A phenylalanine in a loop, flanked by proline and valine, is the most distinctive residue of this site on a DUF1772-domain-containing protein from Botryosphaeriales. The site also takes in a helical stretch bearing tyrosines, glutamines and lysines. The binder is an antibody Fv, numbered sequentially along each chain. All structures and outcomes here are predictions, untested by experiment.

Target: MDKVLPVIHLVQAAGSAYTLYFCFVSIKGLKQYEKQSEKAAEYSATAAEQLHKTRMTQGNALVTALTSLLTSSFLLYTAVRPGESSHPSSSPWLSIGLNAGNIANTLLTRSHVAGFWGSKAKVPFVEGYNEAISSTAQIIKSLERLAVGWSFSAAVTVVGMLMGR

Starting design: VH: EVQLVESGGGLVQPGGSLRLSCAASEFTFSDYPMSWVRQAPGKGLEWVSVINQSGKTYYADSVKGRFTISRDNSKNTLYLQMNSLRAEDTGVYYCARLDFRYLLYWGQGTLVTVSS VL: DIQMTQSPSSLSASVGDRVTITCQASQDIRKVLNWYQQKPGKAPKLLIFDATTLATGVPSRFSASGSGTDFTFTISSLQPEDIATYYCHQGFSDPWTFGQGTRLEIK

Predicted starting complex, target first:
Amino acid sequence: MDKVLPVIHLVQAAGSAYTLYFCFVSIKGLKQYEKQSEKAAEYSATAAEQLHKTRMTQGNALVTALTSLLTSSFLLYTAVRPGESSHPSSSPWLSIGLNAGNIANTLLTRSHVAGFWGSKAKVPFVEGYNEAISSTAQIIKSLERLAVGWSFSAAVTVVGMLMGR
Amino acid sequence: EVQLVESGGGLVQPGGSLRLSCAASEFTFSDYPMSWVRQAPGKGLEWVSVINQSGKTYYADSVKGRFTISRDNSKNTLYLQMNSLRAEDTGVYYCARLDFRYLLYWGQGTLVTVSS
Amino acid sequence: DIQMTQSPSSLSASVGDRVTITCQASQDIRKVLNWYQQKPGKAPKLLIFDATTLATGVPSRFSASGSGTDFTFTISSLQPEDIATYYCHQGFSDPWTFGQGTRLEIK
Repeated sequence: MDKVLPVIHLVQAAGSAYTLYFCFVSIKGLKQYEKQSEKAAEYSATAAEQLHKTRMTQGNALVTALTSLLTSSFLLYTAVRPGESSHPSSSPWLSIGLNAGNIANTLLTRSHVAGFWGSKAKVPFVEGYNEAISSTAQIIKSLERLAVGWSFSAAVTVVGMLMGR
Repeated sequence: EVQLVESGGGLVQPGGSLRLSCAASEFTFSDYPMSWVRQAPGKGLEWVSVINQSGKTYYADSVKGRFTISRDNSKNTLYLQMNSLRAEDTGVYYCARLDFRYLLYWGQGTLVTVSS
Repeated sequence: DIQMTQSPSSLSASVGDRVTITCQASQDIRKVLNWYQQKPGKAPKLLIFDATTLATGVPSRFSASGSGTDFTFTISSLQPEDIATYYCHQGFSDPWTFGQGTRLEIK
């Protein structure tokens, strides 16, 4: 039990960093076309809506990945602190809250991103955009994996509480 | 207003070479992919080549290996080097700005005649 | 390569008529289809992009619809200045391909 949580949080931190990397790759690719998208938005309400949804999905994915990284790192730190060997502390409710929040956040963000990007197709000659589509597919898969990881972390945390009554 | 002005067209014999230029103004040239599209006399439009913002190039199969698209962002100029010209390359060559997946601004075209 | 087939190849109509041009793709291109107008001696002009969206400054008598493989371009009330050749264009796949064109004339 004591060794399981640090390993889980380390894996979650690594998975969060992996997701964050693809967030940066997708944003970098989309930046190549940002001025064209802004210009199109000036004369088309459809283009303006597409630009807005692009920014919202990638922004939400970035924030979610960063939040998952920071919270998994925090939970890892509290699990491996000097002088904190294996005793449950009065902060199990903080751990449960962070786990629950990350489950919800990763699932909602995954749904939001997949809903907009799932129908997007690569187009010729726009390699930055096509890389962003590929990177976003990886973001969606990674968010799903992080949600599973946070759910497993939550289950282990609850079992630890019940055993340490 | 965006302007694209082609030049360098003319009469050339089969097997000859020609270099087309397209001068761009009134927009940030380096932010956009650029394309060449041609039209044989009395015929439809045919896509020829694209060069993107990073300098990567794409060609129609009919011109691959013979034509080279390039750009000089410091001079706001697009180029098409045409080698080993054939009679079927005869037509009006348009420079166009690629706005994502369509061609929004076009030049007036320059005529290339390959006559044997 | 994606083949784009326009129908009809030429068309003659009176001022005020409703004109319809169709374009068929050899495979699914979703909505990545554009319509261009080319007046005699001029460069093409974008009218409609992404199957249905009018470009800036294009009169509302122009419209288009379709997705997948079958696309339709319509002029609701033909005007004398609409004499041109009309091209569909797929931006979905390399290489880009155009329809063969539809020449529109006034009776």

At the start, target F125 lies among heavy-chain W47, V50, Y58 and L98 and light-chain D94 and W96. Heavy-chain D31, Y32, Q53 and Y102 reach the helical stretch. Each variant is compared with its parent, the best design up to that point.

Heavy-chain L103F + light-chain D94S ranks worse. L103 has no steady target contact, whereas D94 rests against target F125. Serine may cover that ring less well, but the variant cannot be placed reliably, so the cause is uncertain.

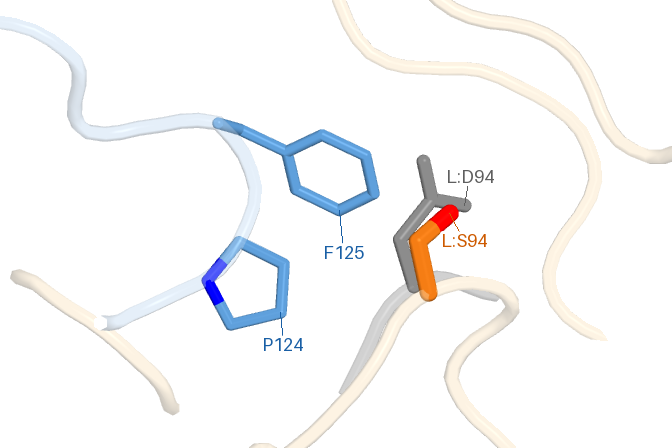
Light-chain D94S beside target P124 and F125, with the old side chain gray, the new one orange and target residues blue. Each close-up shows one of several predicted models, with close polar atoms joined by dashes; the text goes by what most predictions agree on, which may be fewer bonds.

Heavy-chain P33Q + Y58L comes out behind in the prediction. P33 only grazes target Q36, while Y58 contacts target F125 and hydrogen-bonds to E127. Leucine cannot form that bond, although without a dependable model neither swap can be blamed alone.

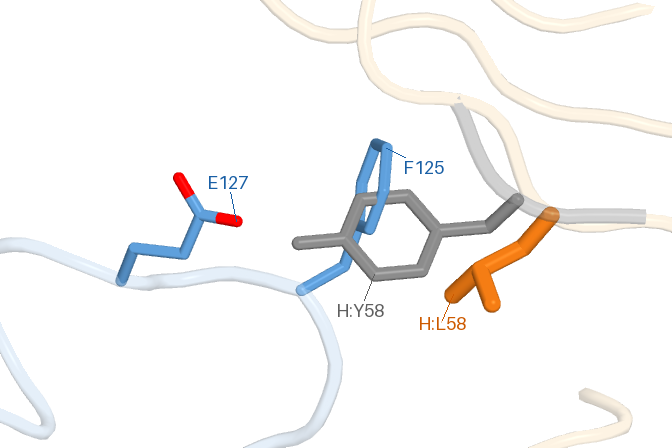
Heavy-chain Y58L with target F125 and E127.

With heavy-chain N52V + light-chain W96Y, the modelled interface improves, and this variant becomes the parent. V52 settles against target F125 and E127, which asparagine hardly reaches, and Y96 keeps the tryptophan's contacts with target P124 and F125. A small nonpolar group plausibly suits the phenyl ring, though the swaps are not tested separately. In the heavy chain, S54 gains a hydrogen bond to target E127 as K56 loses its salt bridge there; F100 gains target Y33, and D31 loses a backbone bond to target Q36.

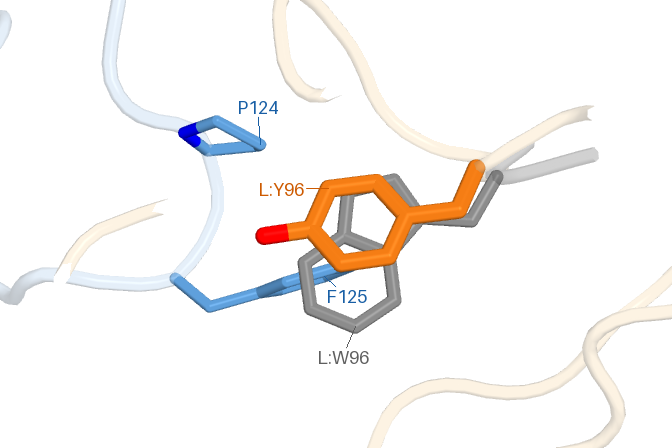
Light-chain W96Y with target P124 and F125.

Heavy-chain Y58T + light-chain T53N is predicted to be tolerated, ranking about level, and the parent stays. T58 still meets target F125, suggesting that this contact does not require a ring. N53 firms up a marginal contact with target T46, without net benefit.

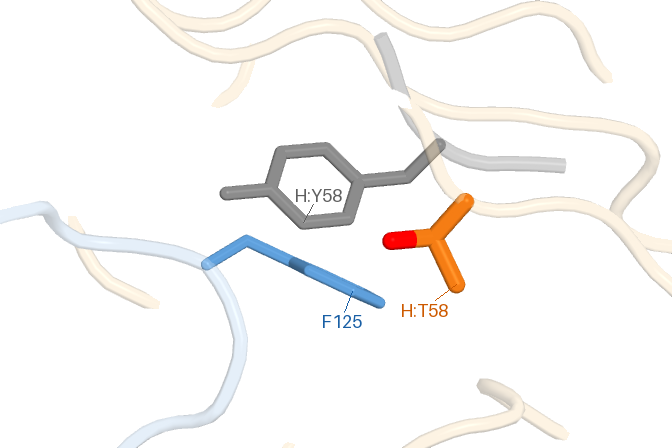
Heavy-chain Y58T with target F125.

Heavy-chain F100P + light-chain R30Y is expected to reduce affinity. F100 spans target Y33, V123, V126 and Y129, whereas proline reaches only Y33 and Q36. Y30 stays against target A121 but lacks the arginine's hydrogen bond to the target S119 backbone. Either the reduced nonpolar coverage or the missing bond could be responsible.

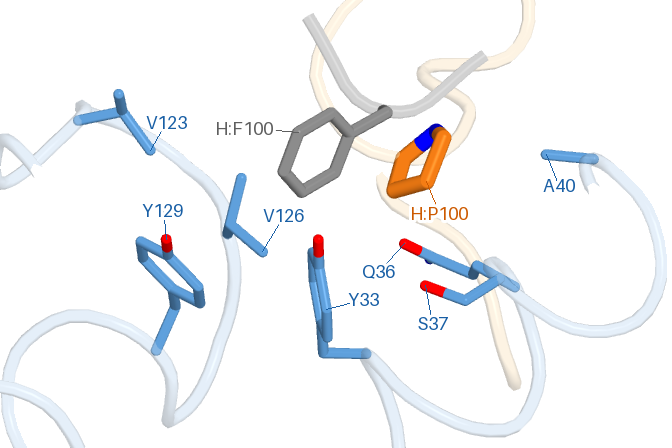
Heavy-chain F100P amid target residues including Y33, Q36, V123, V126 and Y129.

Heavy-chain V52Y + R101Q ranks far worse. In the parent, V52 adjoins target F125 and E127, and R101 lies against target V123. No trustworthy arrangement emerges for the variant, so crowding of the loop by tyrosine is only a possibility.

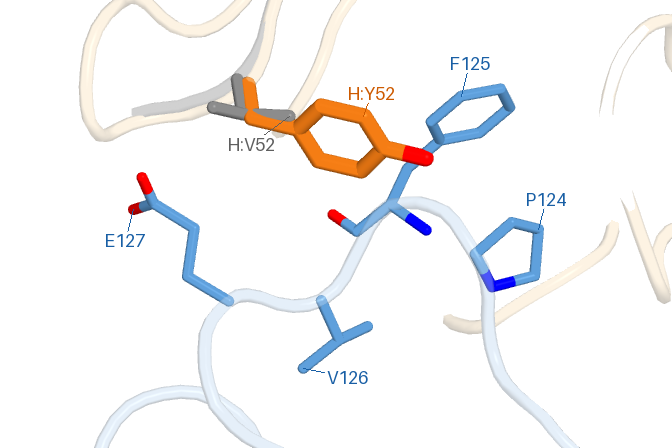
Heavy-chain V52Y, laid onto the parent's pose, near target P124, F125, V126 and E127.

For heavy-chain Y32W + S54Y, the modelled interface deteriorates sharply. Y32 contacts target K39 in the parent, and S54 hydrogen-bonds to target E127. Both swaps add bulk that may not fit, but the variant's placement is too uncertain to tell.

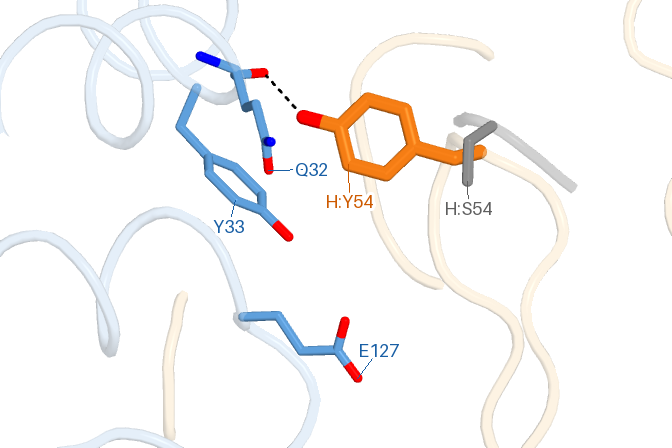
Heavy-chain S54Y with target Q32, Y33 and E127.

Heavy-chain Q53E + R101A leaves the ranking essentially unchanged and is not kept. E53 gives up a hydrogen bond to target Q32 and brings a negative charge near target E127, while alanine nearly loses touch with target V123. New contacts may compensate: a backbone hydrogen bond from heavy-chain F100 to target Q36, and light-chain T56 against target Y43.

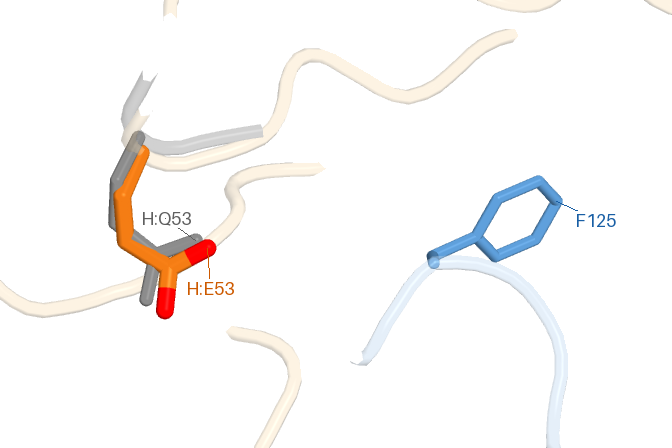
Heavy-chain Q53E near target F125, with the parent laid onto the new pose.

Heavy-chain D99E + F100W is predicted to be damaging. The longer acid loses the hydrogen bond from D99 to target Y43 and merely brushes target Q36. Tryptophan meets the same residues as phenylalanine, while light-chain R30 and F92 lose contact with target A121. The larger pair may shift the fit without finding new partners.

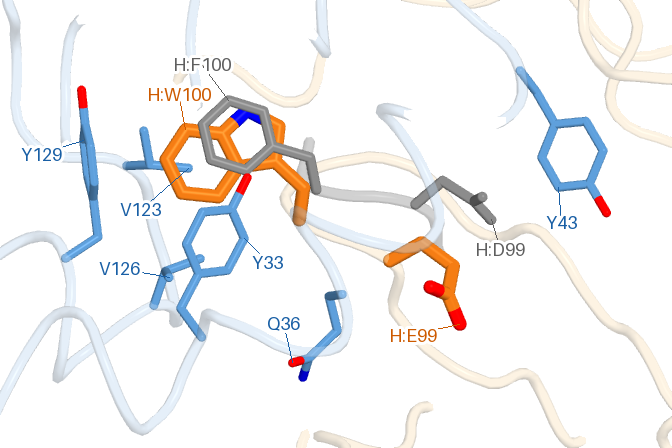
Heavy-chain D99E + F100W with target Y33, Q36, Y43, V123, V126 and Y129.

Light-chain K31R + V32Y comes out ahead in the prediction, and both swaps are carried forward. Y32 lies against target A121, which valine scarcely reaches, while position 31 makes no steady contact with either side chain. The ring filling a gap is thus the likelier explanation, though it is not isolated. Heavy-chain F100 also trades target V123 and V126 for Q36, S37 and A40 on the helix.

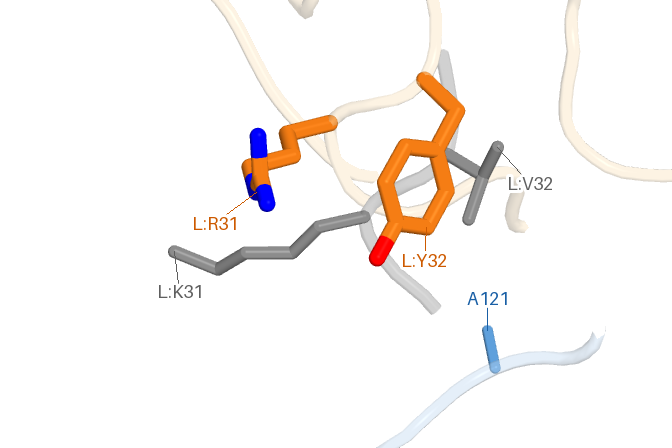
Light-chain K31R + V32Y with target A121.

Heavy-chain V52W + Y58D falls far behind in the prediction. Both original residues touch target F125, and the variant yields no reliable complex. Tryptophan may be too large, and aspartate would put a charge beside a nonpolar ring, not far from the acidic target E127.

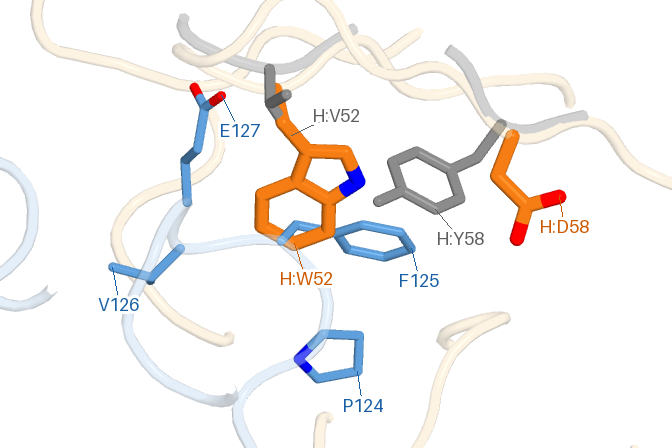
Heavy-chain V52W + Y58D, laid onto the parent's pose, near target P124, F125, V126 and E127.

Heavy-chain Y32N + Q53E is expected to enhance affinity and becomes the parent. N32 exchanges the tyrosine's contact with target Q36 for a hydrogen bond to target K39. That lysine also gains a salt bridge with heavy-chain D31 and a backbone hydrogen bond with heavy-chain T28. E53 still touches target Q32 but moves its hydrogen bond to Q36, despite lying near the like-charged E127. Since the earlier pairing of Q53E ranks level, the polar network around K39 is a plausible source of the gain, but neither swap is tested alone.

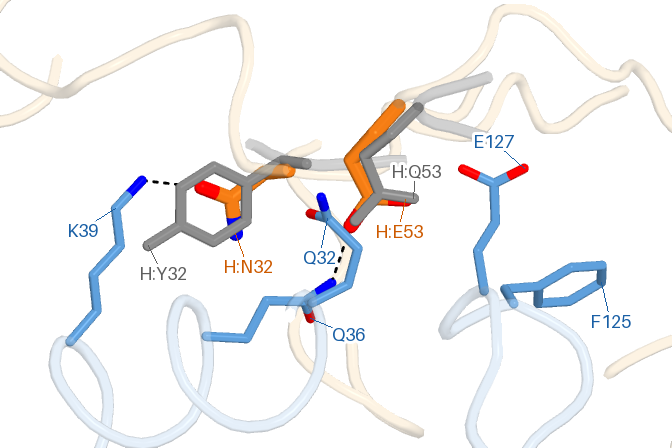
Heavy-chain Y32N + Q53E with target Q32, Q36, K39, F125 and E127.

Heavy-chain N32Y + R101V ranks worse. With tyrosine restored, the bonds from heavy-chain positions 28, 31 and 32 to target K39 disappear. Valine keeps contact with target V123 but cannot supply the hydrogen bonds that R101 now makes to the backbone of target A121 and K122. Added nonpolar contacts from heavy-chain W47 and F100 apparently do not offset these losses.

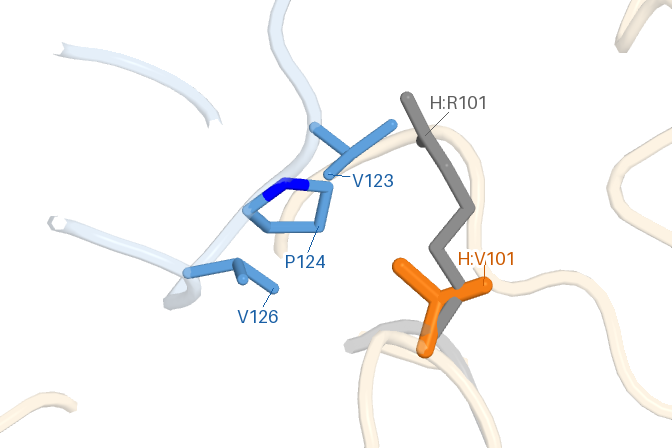
Heavy-chain R101V near target V123, P124 and V126, with the parent laid onto the new pose.

With heavy-chain D99W + F100Y, the modelled interface deteriorates. W99 loses the bond to target Y43 but spreads across target Y33, Q36, S37, A40, A47 and Q50, hydrogen-bonding to S37. Y100 keeps target Y33 and turns toward V123 and Y129. The bonds to target K39 are lost, and light-chain R31, though now bonded to target S119, approaches the positive K120. Broad contact seems a poor substitute for the lost polar pairings.

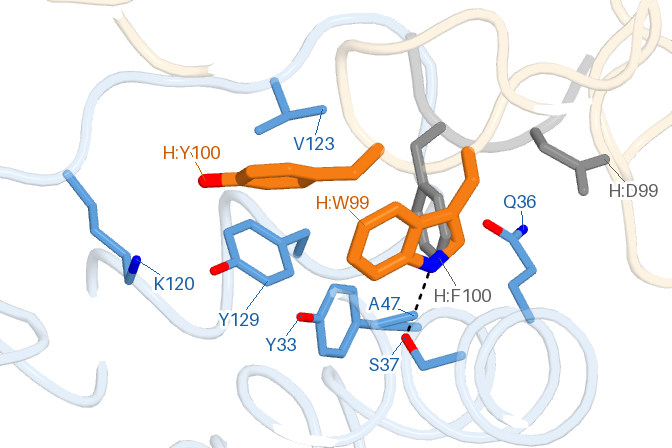
Heavy-chain D99W + F100Y with target Y33, Q36, S37, A47, K120, V123 and Y129.

Heavy-chain V50N + light-chain Y96N is predicted to be severely damaging. V50 and Y96 both flank target F125, and Y96 also covers target P124. Polar amides probably suit these nonpolar rings poorly, although no confident model of the variant is available to confirm this.

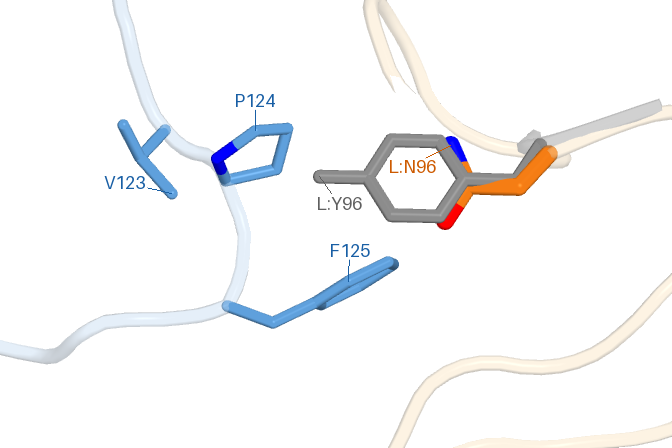
Light-chain Y96N, laid onto the parent's pose, near target V123, P124 and F125.

The best design combines heavy-chain Y32N + N52V + Q53E with light-chain K31R + V32Y + W96Y. It ranks far better than the start, and its interface is predicted with confidence.

Final design: VH: EVQLVESGGGLVQPGGSLRLSCAASEFTFSDNPMSWVRQAPGKGLEWVSVIVESGKTYYADSVKGRFTISRDNSKNTLYLQMNSLRAEDTGVYYCARLDFRYLLYWGQGTLVTVSS VL: DIQMTQSPSSLSASVGDRVTITCQASQDIRRYLNWYQQKPGKAPKLLIFDATTLATGVPSRFSASGSGTDFTFTISSLQPEDIATYYCHQGFSDPYTFGQGTRLEIK

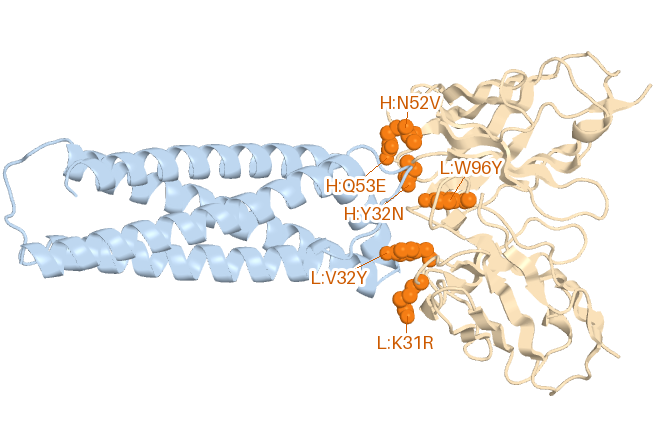
The whole final complex, with the target pale blue, the binder pale orange and side chains that differ from the start as orange spheres.

The predictions favor a largely nonpolar pocket for target P124 and F125, built from compact valines at heavy-chain 50 and 52, heavy-chain L98 and an aromatic at light-chain 96, with light-chain D94 alongside. Heavy-chain 58 accepts tyrosine or threonine. Along the rest of the loop, they favor light-chain Y32 against target A121, a small hydroxyl at heavy-chain 54 for target E127, and arginines at light-chain 30 and heavy-chain 101 for the target backbone, although alanine at 101 is tolerated in one pairing. On the helix, they favor short polar or acidic side chains, with heavy-chain D31 and N32 at target K39 and heavy-chain D99 at target Y43, next to phenylalanine at heavy-chain 100.

Because every variant pairs two swaps, the cautions are provisional. The predictions disfavor large aromatics at heavy-chain 52 and 54, amides or an added acid in place of the pocket's nonpolar lining, replacement of heavy-chain D99 and F100, and extra contact gained at the expense of the bonds to target K39.